The target was a nitroreductase family deazaflavin-dependent oxidoreductase from Actinomycetes.

Target sequence: MTSEADWREMAARAIEDIRAAPVQPYREGVPARRVVRVDGRRTGRPRPFGINVTRVGGRLYLCSSIRRRDWVRNLLAAGRCTIERDGPDGTDTDYSAVLVEGTEAAEVLATYLPQAGFEDPELPFAVDASIAEIAPHTTTTAVFRLAPR

Starting minibinder sequence: GRTFYLPLGGSNEAIKVEEIGKNRYRLQFPDGAVYVLDADGKSDEEIRKELKKIFQEAMKEARKKSSKKERANLFDPFDALDLINDILEFIRR

Here is the predicted structure of the unmutated complex.
Amino acid sequence: MTSEADWREMAARAIEDIRAAPVQPYREGVPARRVVRVDGRRTGRPRPFGINVTRVGGRLYLCSSIRRRDWVRNLLAAGRCTIERDGPDGTDTDYSAVLVEGTEAAEVLATYLPQAGFEDPELPFAVDASIAEIAPHTTTTAVFRLAPR
Amino acid sequence: GRTFYLPLGGSNEAIKVEEIGKNRYRLQFPDGAVYVLDADGKSDEEIRKELKKIFQEAMKEARKKSSKKERANLFDPFDALDLINDILEFIRR
Repeated sequence: MTSEADWREMAARAIEDIRAAPVQPYREGVPARRVVRVDGRRTGRPRPFGINVTRVGGRLYLCSSIRRRDWVRNLLAAGRCTIERDGPDGTDTDYSAVLVEGTEAAEVLATYLPQAGFEDPELPFAVDASIAEIAPHTTTTAVFRLAPR
Repeated sequence: GRTFYLPLGGSNEAIKVEEIGKNRYRLQFPDGAVYVLDADGKSDEEIRKELKKIFQEAMKEARKKSSKKERANLFDPFDALDLINDILEFIRR
């Protein structure tokens, strides 16, 4: 049994655990763990993953500290994703996804990071940084604004 | 013992958290690194501090192993505190 196959099975179990849990309602500024699907940029096939979705100012966002992550690259290429059980009666909802920068991205990160973020010397700002401190560094991170399709 | 699989945001990987004794937990990261948390007699704040140290060490070790790409980053620091809090909830359940 290879270690790669073991990790994929463990990740699949983790996704099933999210699917089995009650859906956490969105609350302003509070991360909610979801299963998100994005088409793979090379295969075109949907790739599910677990990630925090955060509502800020009535809008939903996904965040990444770097842009070279596979899900970020896939989302940039696809411009859309599906969030499981995010619609009425537990239906899946399709979203367009647009990369945002500057003040909007900084506002999201300043709300999100104190609750979920972790200090790391490779980050361009502290997890408790102000909007003004974050805004100039939003070209190396990713913040996607989601809108229902 | 109880087992908890914590998905890493945006990847097909997870951290395995396994109860290996009374108030003792094994954390296994996708690169194969293993850490033990002894939660016995500790407050939530103390456990959170130890988990932060484990996650810091796990990321440092992963970065040493690979000069290449996102696979050397086991988790996104943007959501790592949330992952740590999920582990704490599992421990206290």

All structures and binding effects were predicted by computation; none was measured experimentally.

## Trial 1: E13D/R63F/D79Q/L81M

The E13D/R63F/D79Q/L81M variant's predicted binding fell below that of the starting design, the first reference. In the binder's first helix, R63 had formed salt bridges with target D120 and E122, whereas F63 only rested against E122. In its third helix, Q79 gained hydrogen bonds to target N52, C63 and Y112, and M81 lost contact with target G117. The lost charge pairing may have outweighed the new bonds.

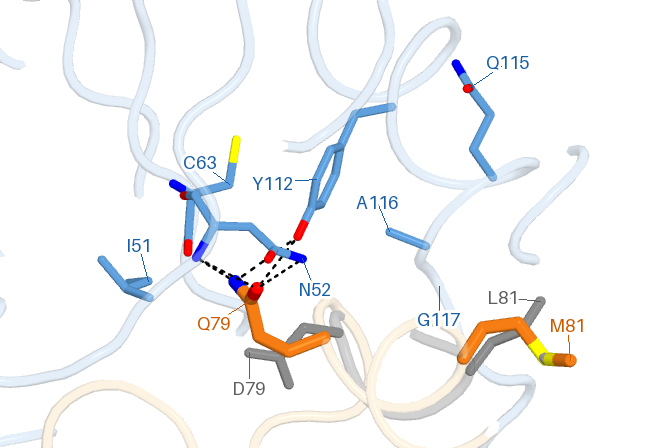
L81M and D79Q near target N52, Y112 and A116, with old side chains gray, new ones orange and target residues blue. Only one of the repeated predictions is pictured each time, with dashes for its possible hydrogen bonds; a bond that most other predictions lack is treated as absent in the text.

## Trial 2: Y5R/P30D

Introducing Y5R/P30D sharply lowered predicted affinity. Y5, on the binder's first strand, had lain against target M10, R13 and A14, while the backbone of loop residue P30 hydrogen-bonded to target W7. The variant could not be placed reliably, so repulsion between the new arginine and target R13 remained a conjecture.

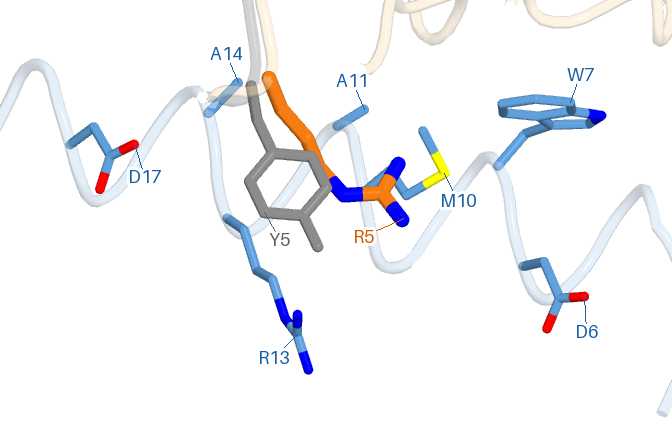
Y5R, laid onto the earlier design's pose, near target M10, R13 and A14.

## Trial 3: Y5W/G10M/F29V/G32W

Per the model, Y5W/G10M/F29V/G32W probably impaired recognition severely. The swaps enlarged binder Y5, altered strand positions near target W7, and replaced a loop glycine whose backbone bonded to target G50. No dependable complex emerged. Crowding was plausible, but no single swap could be blamed.

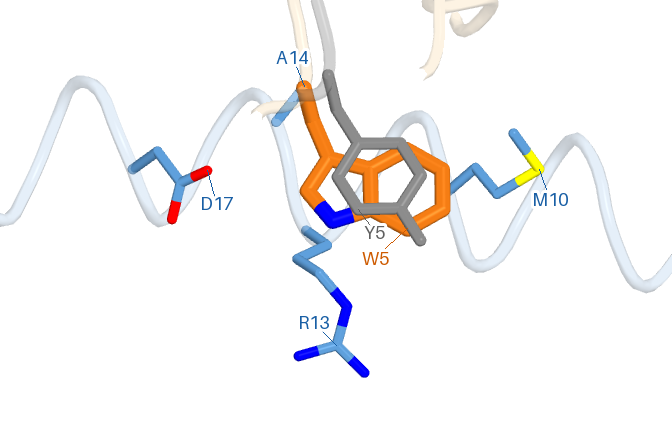
Y5W beside target M10, R13, A14 and D17.

## Trial 4: F29W/A80R/D82Y/I84T

The F29W/A80R/D82Y/I84T variant underperformed the reference in predicted binding. In the binder's third helix, R80 added hydrogen bonds to the target backbone at P114, Q115 and G117. However, Y82 gave up the aspartate's bonds to target R33, N52 and A116, and T84 lost the isoleucine's contact with target F118. Binder W29 made no lasting contact. Together, the losses apparently exceeded the gains.

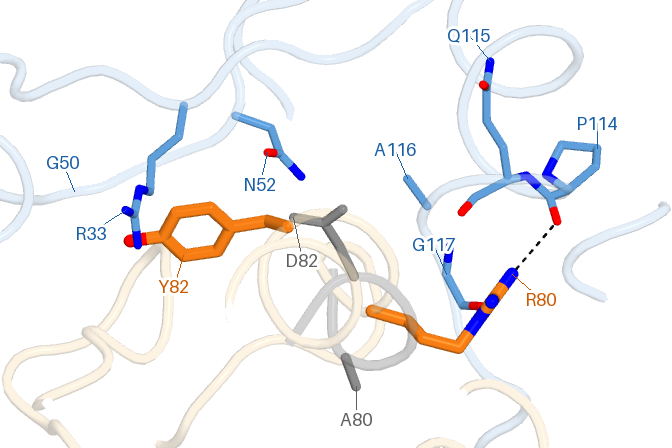
A80R and D82Y near target R33, N52 and P114 through G117.

## Trial 5: K52E/K69A

Introducing K52E/K69A kept predicted affinity about level, and the reference stayed. In the binder's first helix, K52 had leaned on target F118, which E52 only grazed. Position 69, in its second helix, had little contact before or after. Neither lysine appeared essential here.

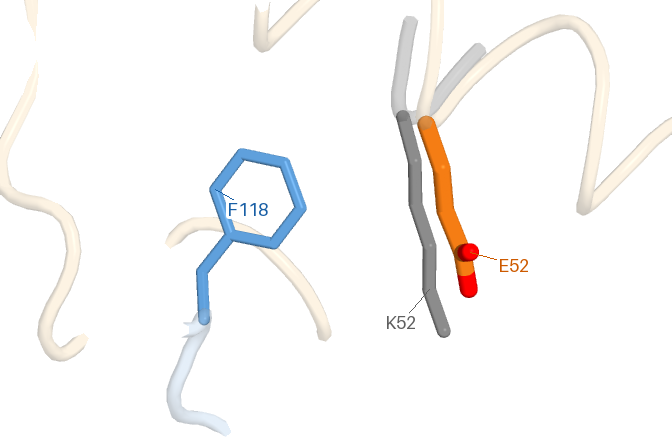
K52E beside target F118.

## Trial 6: G32E/L81I

Per the model, G32E/L81I probably impaired recognition. E32, on the binder's fourth strand, reached target M1 and the backbone of T2. Binder I81 kept the leucine's contacts with target A116 and G117 and added F118. These extra contacts did not explain the decline.

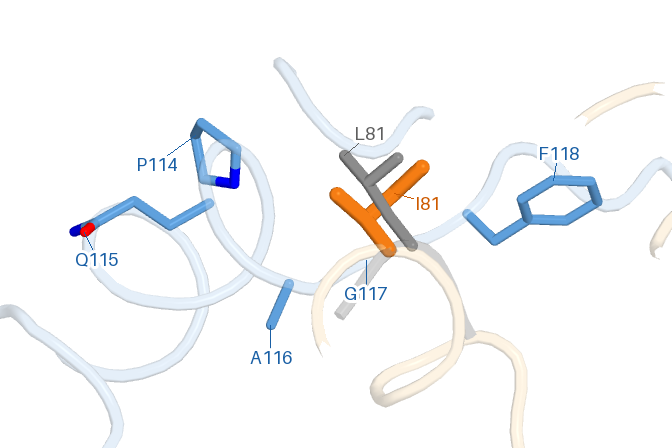
L81I beside target P114 through F118.

## Trial 7: F4K/E13R

The F4K/E13R variant outperformed the reference in predicted binding and replaced it. Binder loop residue E13 had scarcely reached target A11, whereas R13 lay against target W7, a pairing that suits arginine's flat, charged end. On the first strand, K4 approached target D17 where F4 had made no stable contact. The binder's P7 and G9 also gained contacts, so the benefit may have been partly indirect.

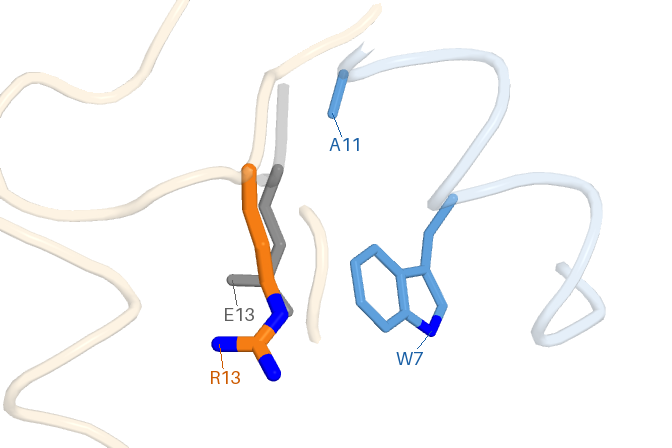
E13R near target W7 and A11.

## Trial 8: K4D/P7Q

Introducing K4D/P7Q raised predicted affinity, and both swaps were carried forward. Binder loop residue P7 had touched target A14, I18, R33 and G50; Q7 instead hydrogen-bonded to the G50 backbone. Binder G9 bonded there too, and L8 settled against target R33 and I51. A better seated loop may have offset placing binder D4 near the like-charged target D17.

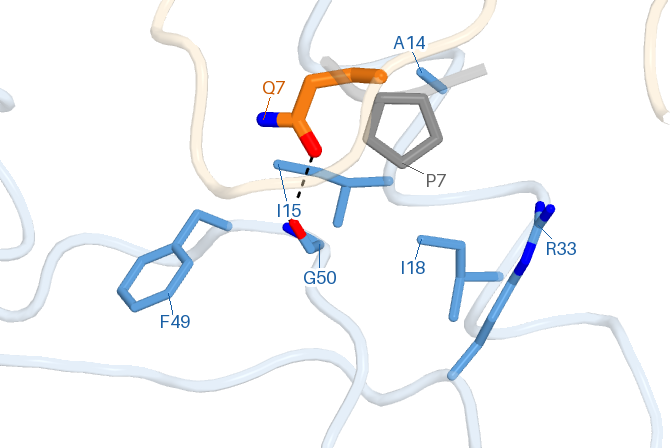
P7Q among target A14, I18, R33 and G50.

## Trial 9: P30L/G32M/K52V/P77K

Per the model, P30L/G32M/K52V/P77K probably weakened recognition greatly. P77, at the start of the binder's third helix, had nestled against target S65, D120 and L123. A long, charged lysine might have fitted poorly there, but without a trustworthy structure or separate swaps, the cause stayed unresolved.

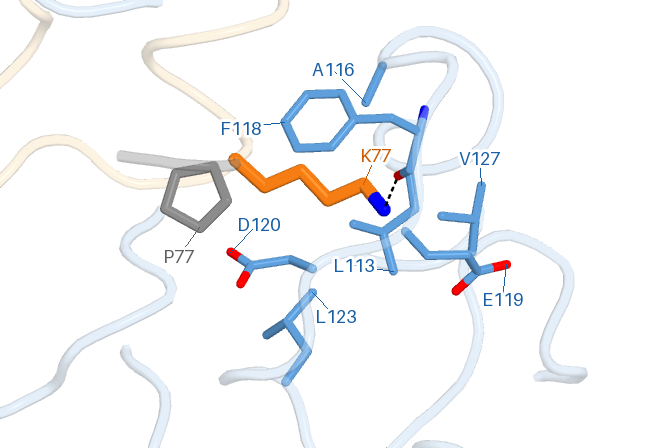
P77K near target F118, D120 and L123.

## Trial 10: Q7A/Q56A

The Q7A/Q56A variant's predicted binding fell far short of the reference. Binder A7 lost the glutamine's hydrogen bond to target G50. In the first helix, A56 still touched target F118, though alanine offers less surface. Shortening both side chains may have loosened both patches, but their shares could not be separated.

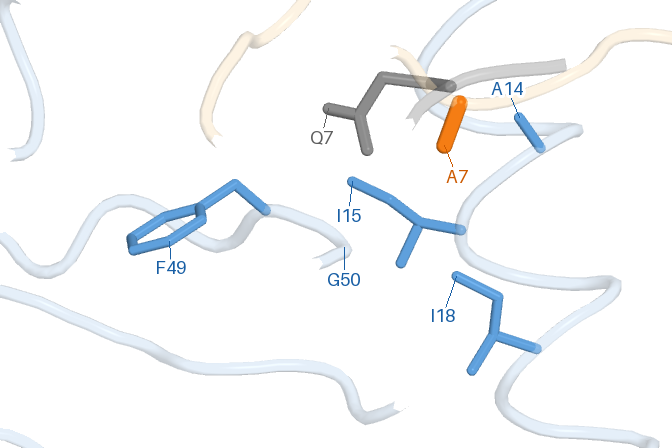
Q7A near target A14, I18 and G50.

## Trial 11: K52A/A72S

Introducing K52A/A72S greatly lowered predicted affinity. A72, in the binder's second helix, had fitted against target R68 and R69, and binder K52 against target F118. The variant's placement was uncertain. The earlier tolerance of K52E cast suspicion on the more polar serine, although alanine at position 52 was never tested alone.

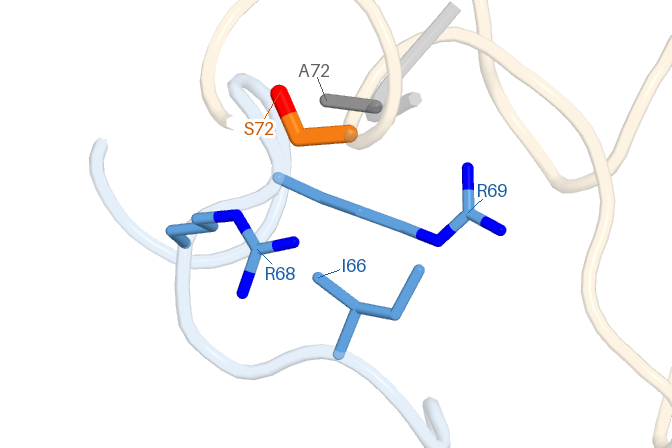
A72S beside target I66, R68 and R69.

## Trial 12: L8V/R13F

Per the model, L8V/R13F probably impaired recognition. In the binder's first loop, the shorter V8 kept contact with target R33 but exchanged I51 for N52. Binder F13 still met target W7 but could not keep the arginine's salt bridge to target E4. Either reach or charge may have mattered.

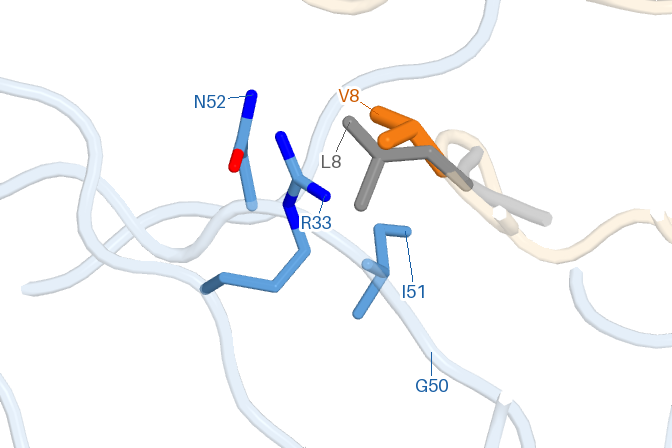
L8V near target R33, I51 and N52.

## Trial 13: L8I/R63H

The L8I/R63H variant underperformed the reference in predicted binding by a wide margin. Binder I8 lost contact with target R33 and I51, and its neighbor G9 lost hydrogen bonds to target G50 and W71. Binder H63 hydrogen-bonded to target E122 but lacked the salt bridge to D120. Isoleucine, like valine, branches near the backbone, which may not have suited position 8, though neither swap was isolated.

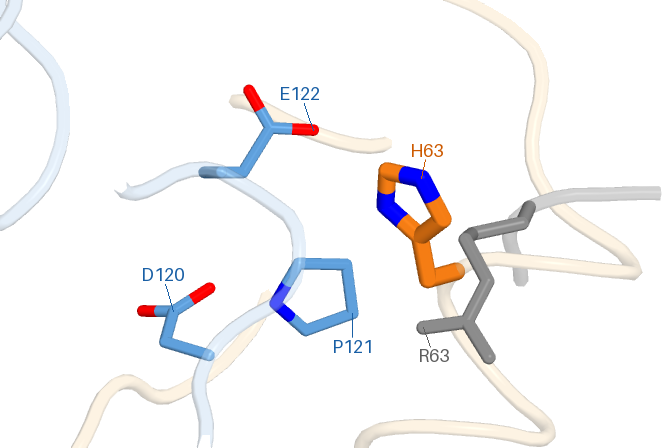
R63H beside target D120, P121 and E122.

## Trial 14: N12A/Q28L/G32S/D82T

Introducing N12A/Q28L/G32S/D82T raised predicted affinity, and this variant became the reference. On the binder's third strand, L28 lost a hydrogen bond to target T2 but offered target W7 a nonpolar partner. Binder T82 gave up a hydrogen bond to target N52, while A12 and S32 stayed peripheral. Elsewhere, binder R63 regained its salt bridge to target E122, and F78 reached target Y112. The gain may have come from these combined adjustments.

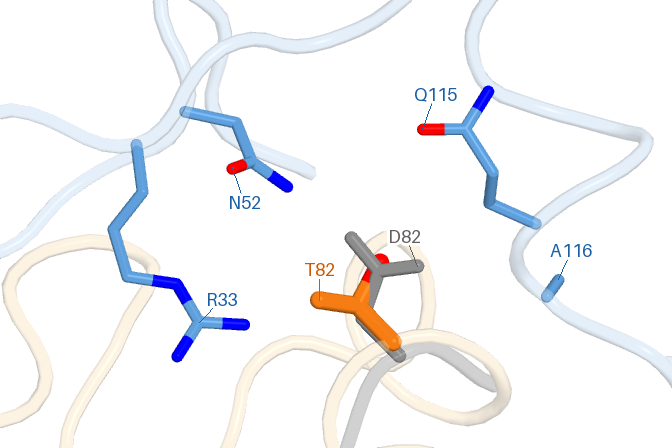
D82T near target R33, N52, Q115 and A116.

## Trial 15: A12D/K64E

Per the model, A12D/K64E probably weakened recognition. Binder loop residue D12 formed new salt bridges with target R8 and R47, while position 64, in the first helix, stayed off the interface. The binder shifted, however, and its L8 left target R33 and I51. The new charge pairs may have come at the expense of existing packing.

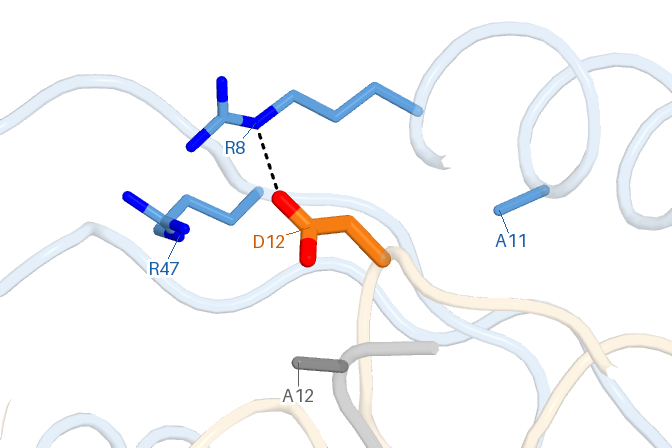
A12D near target R8, A11 and R47.

## Trial 16: G10A/T82D

The G10A/T82D variant's predicted binding lay far below the reference. Binder D82 bonded to target R33 and N52, much as in the starting design. Binder A10 pressed against target F49, I51 and W71 but lost the glycine's backbone bond to G50, and binder L8 lost its packing. Because earlier references had accommodated D82, the added methyl group seemed the likelier cause.

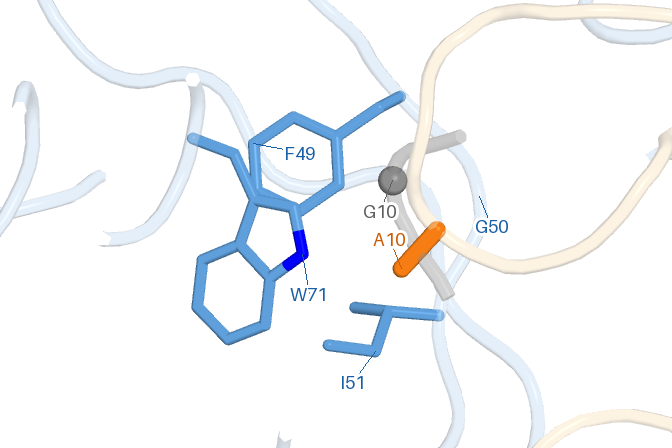
G10A among target F49, G50, I51 and W71.

## Trial 17: F29H/F55W

Introducing F29H/F55W left predicted affinity about the same, and neither swap was kept. In the binder's first helix, W55 met target F118 as phenylalanine had, and strand residue H29 remained marginal to target W7. Either aromatic seemed adequate at position 55. Binder Q7 and G10 lost their bonds to target G50, perhaps balanced by new contacts with target R68 and D70.

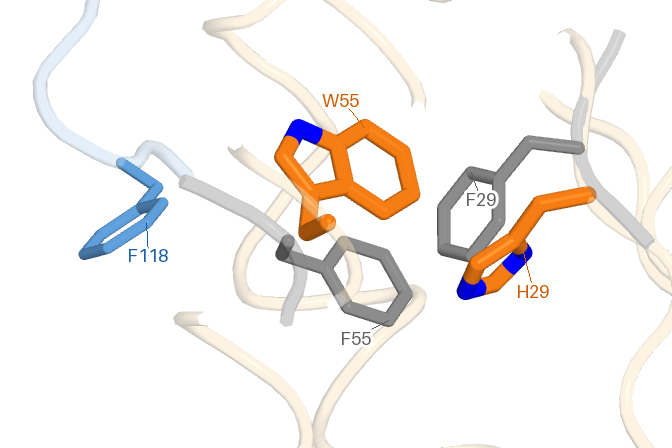
F55W and F29H, with target F118.

## Trial 18: D4K/Q7A/Q56F/T82P

Per the model, D4K/Q7A/Q56F/T82P probably left recognition intact, and the reference stood. Binder A7 again lost the bond to target G50. This time, binder K4 replaced a like-charge pairing with a salt bridge to target D17, F56 kept contact with target F118, and P82 met target A116. These partners may have compensated, since Q7A had fared far worse alongside Q56A.

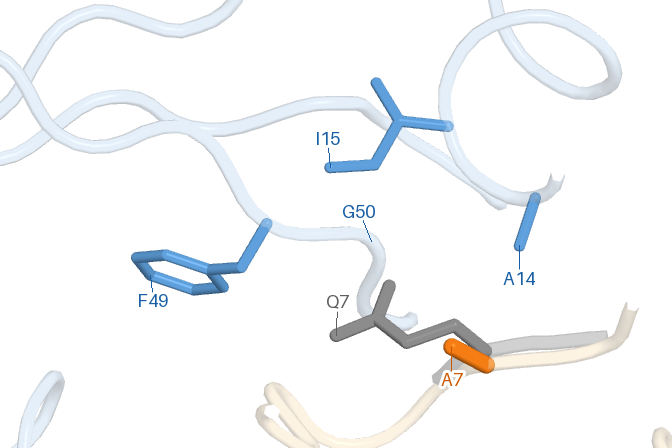
Q7A near target A14, I15, F49 and G50.

## What the predictions favored

The best design came from trial 14. It differed from the start by F4D/P7Q/N12A/E13R/Q28L/G32S/D82T, had a confidently modelled interface, and was predicted to bind far better.

Final sequence: GRTDYLQLGGSARAIKVEEIGKNRYRLLFPDSAVYVLDADGKSDEEIRKELKKIFQEAMKEARKKSSKKERANLFDPFDALTLINDILEFIRR

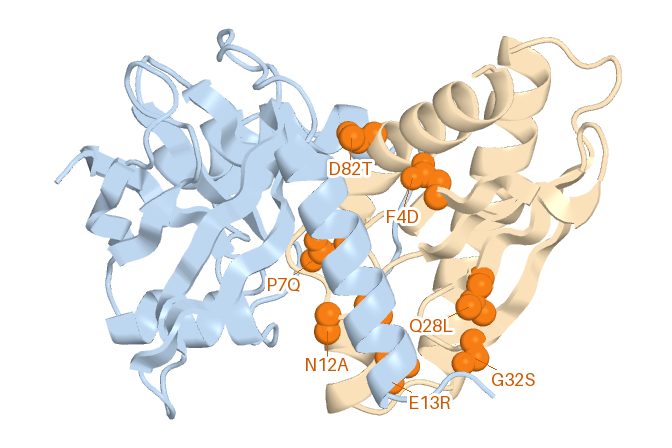
The final complex, with the target pale blue, the binder pale orange and side chains that differ from the start as orange spheres.

The predictions favored a binder loop fitted closely to target G50 and I51, with leucine at 8, glycines at 9 and 10, and a hydrogen-bonding glutamine at 7, though that glutamine was dispensable in one combination. Along the target's first helix, they favored aromatic Y5, positively charged R13 and nonpolar L28 on the binder.

Elsewhere, the preferred binder offered an aromatic residue at 55 to target F118, arginine at 63 to target D120 and E122, and a small alanine at 72 beside target R69. It retained compact P77, with F78 against target L109, Y112, L113 and L123, and acidic D76 and D86 paired with target R69 and R33. Binder positions 76, 78 and 86 were never varied, so their importance rested on contacts alone.

The predictions disfavored variants that enlarged binder G10, put valine or isoleucine at 8, replaced Y5, A72 or P77, or removed the arginine at 63. All swaps came in groups, so these preferences were inferences. New hydrogen bonds and salt bridges often failed to improve predicted binding when established contacts were lost alongside them.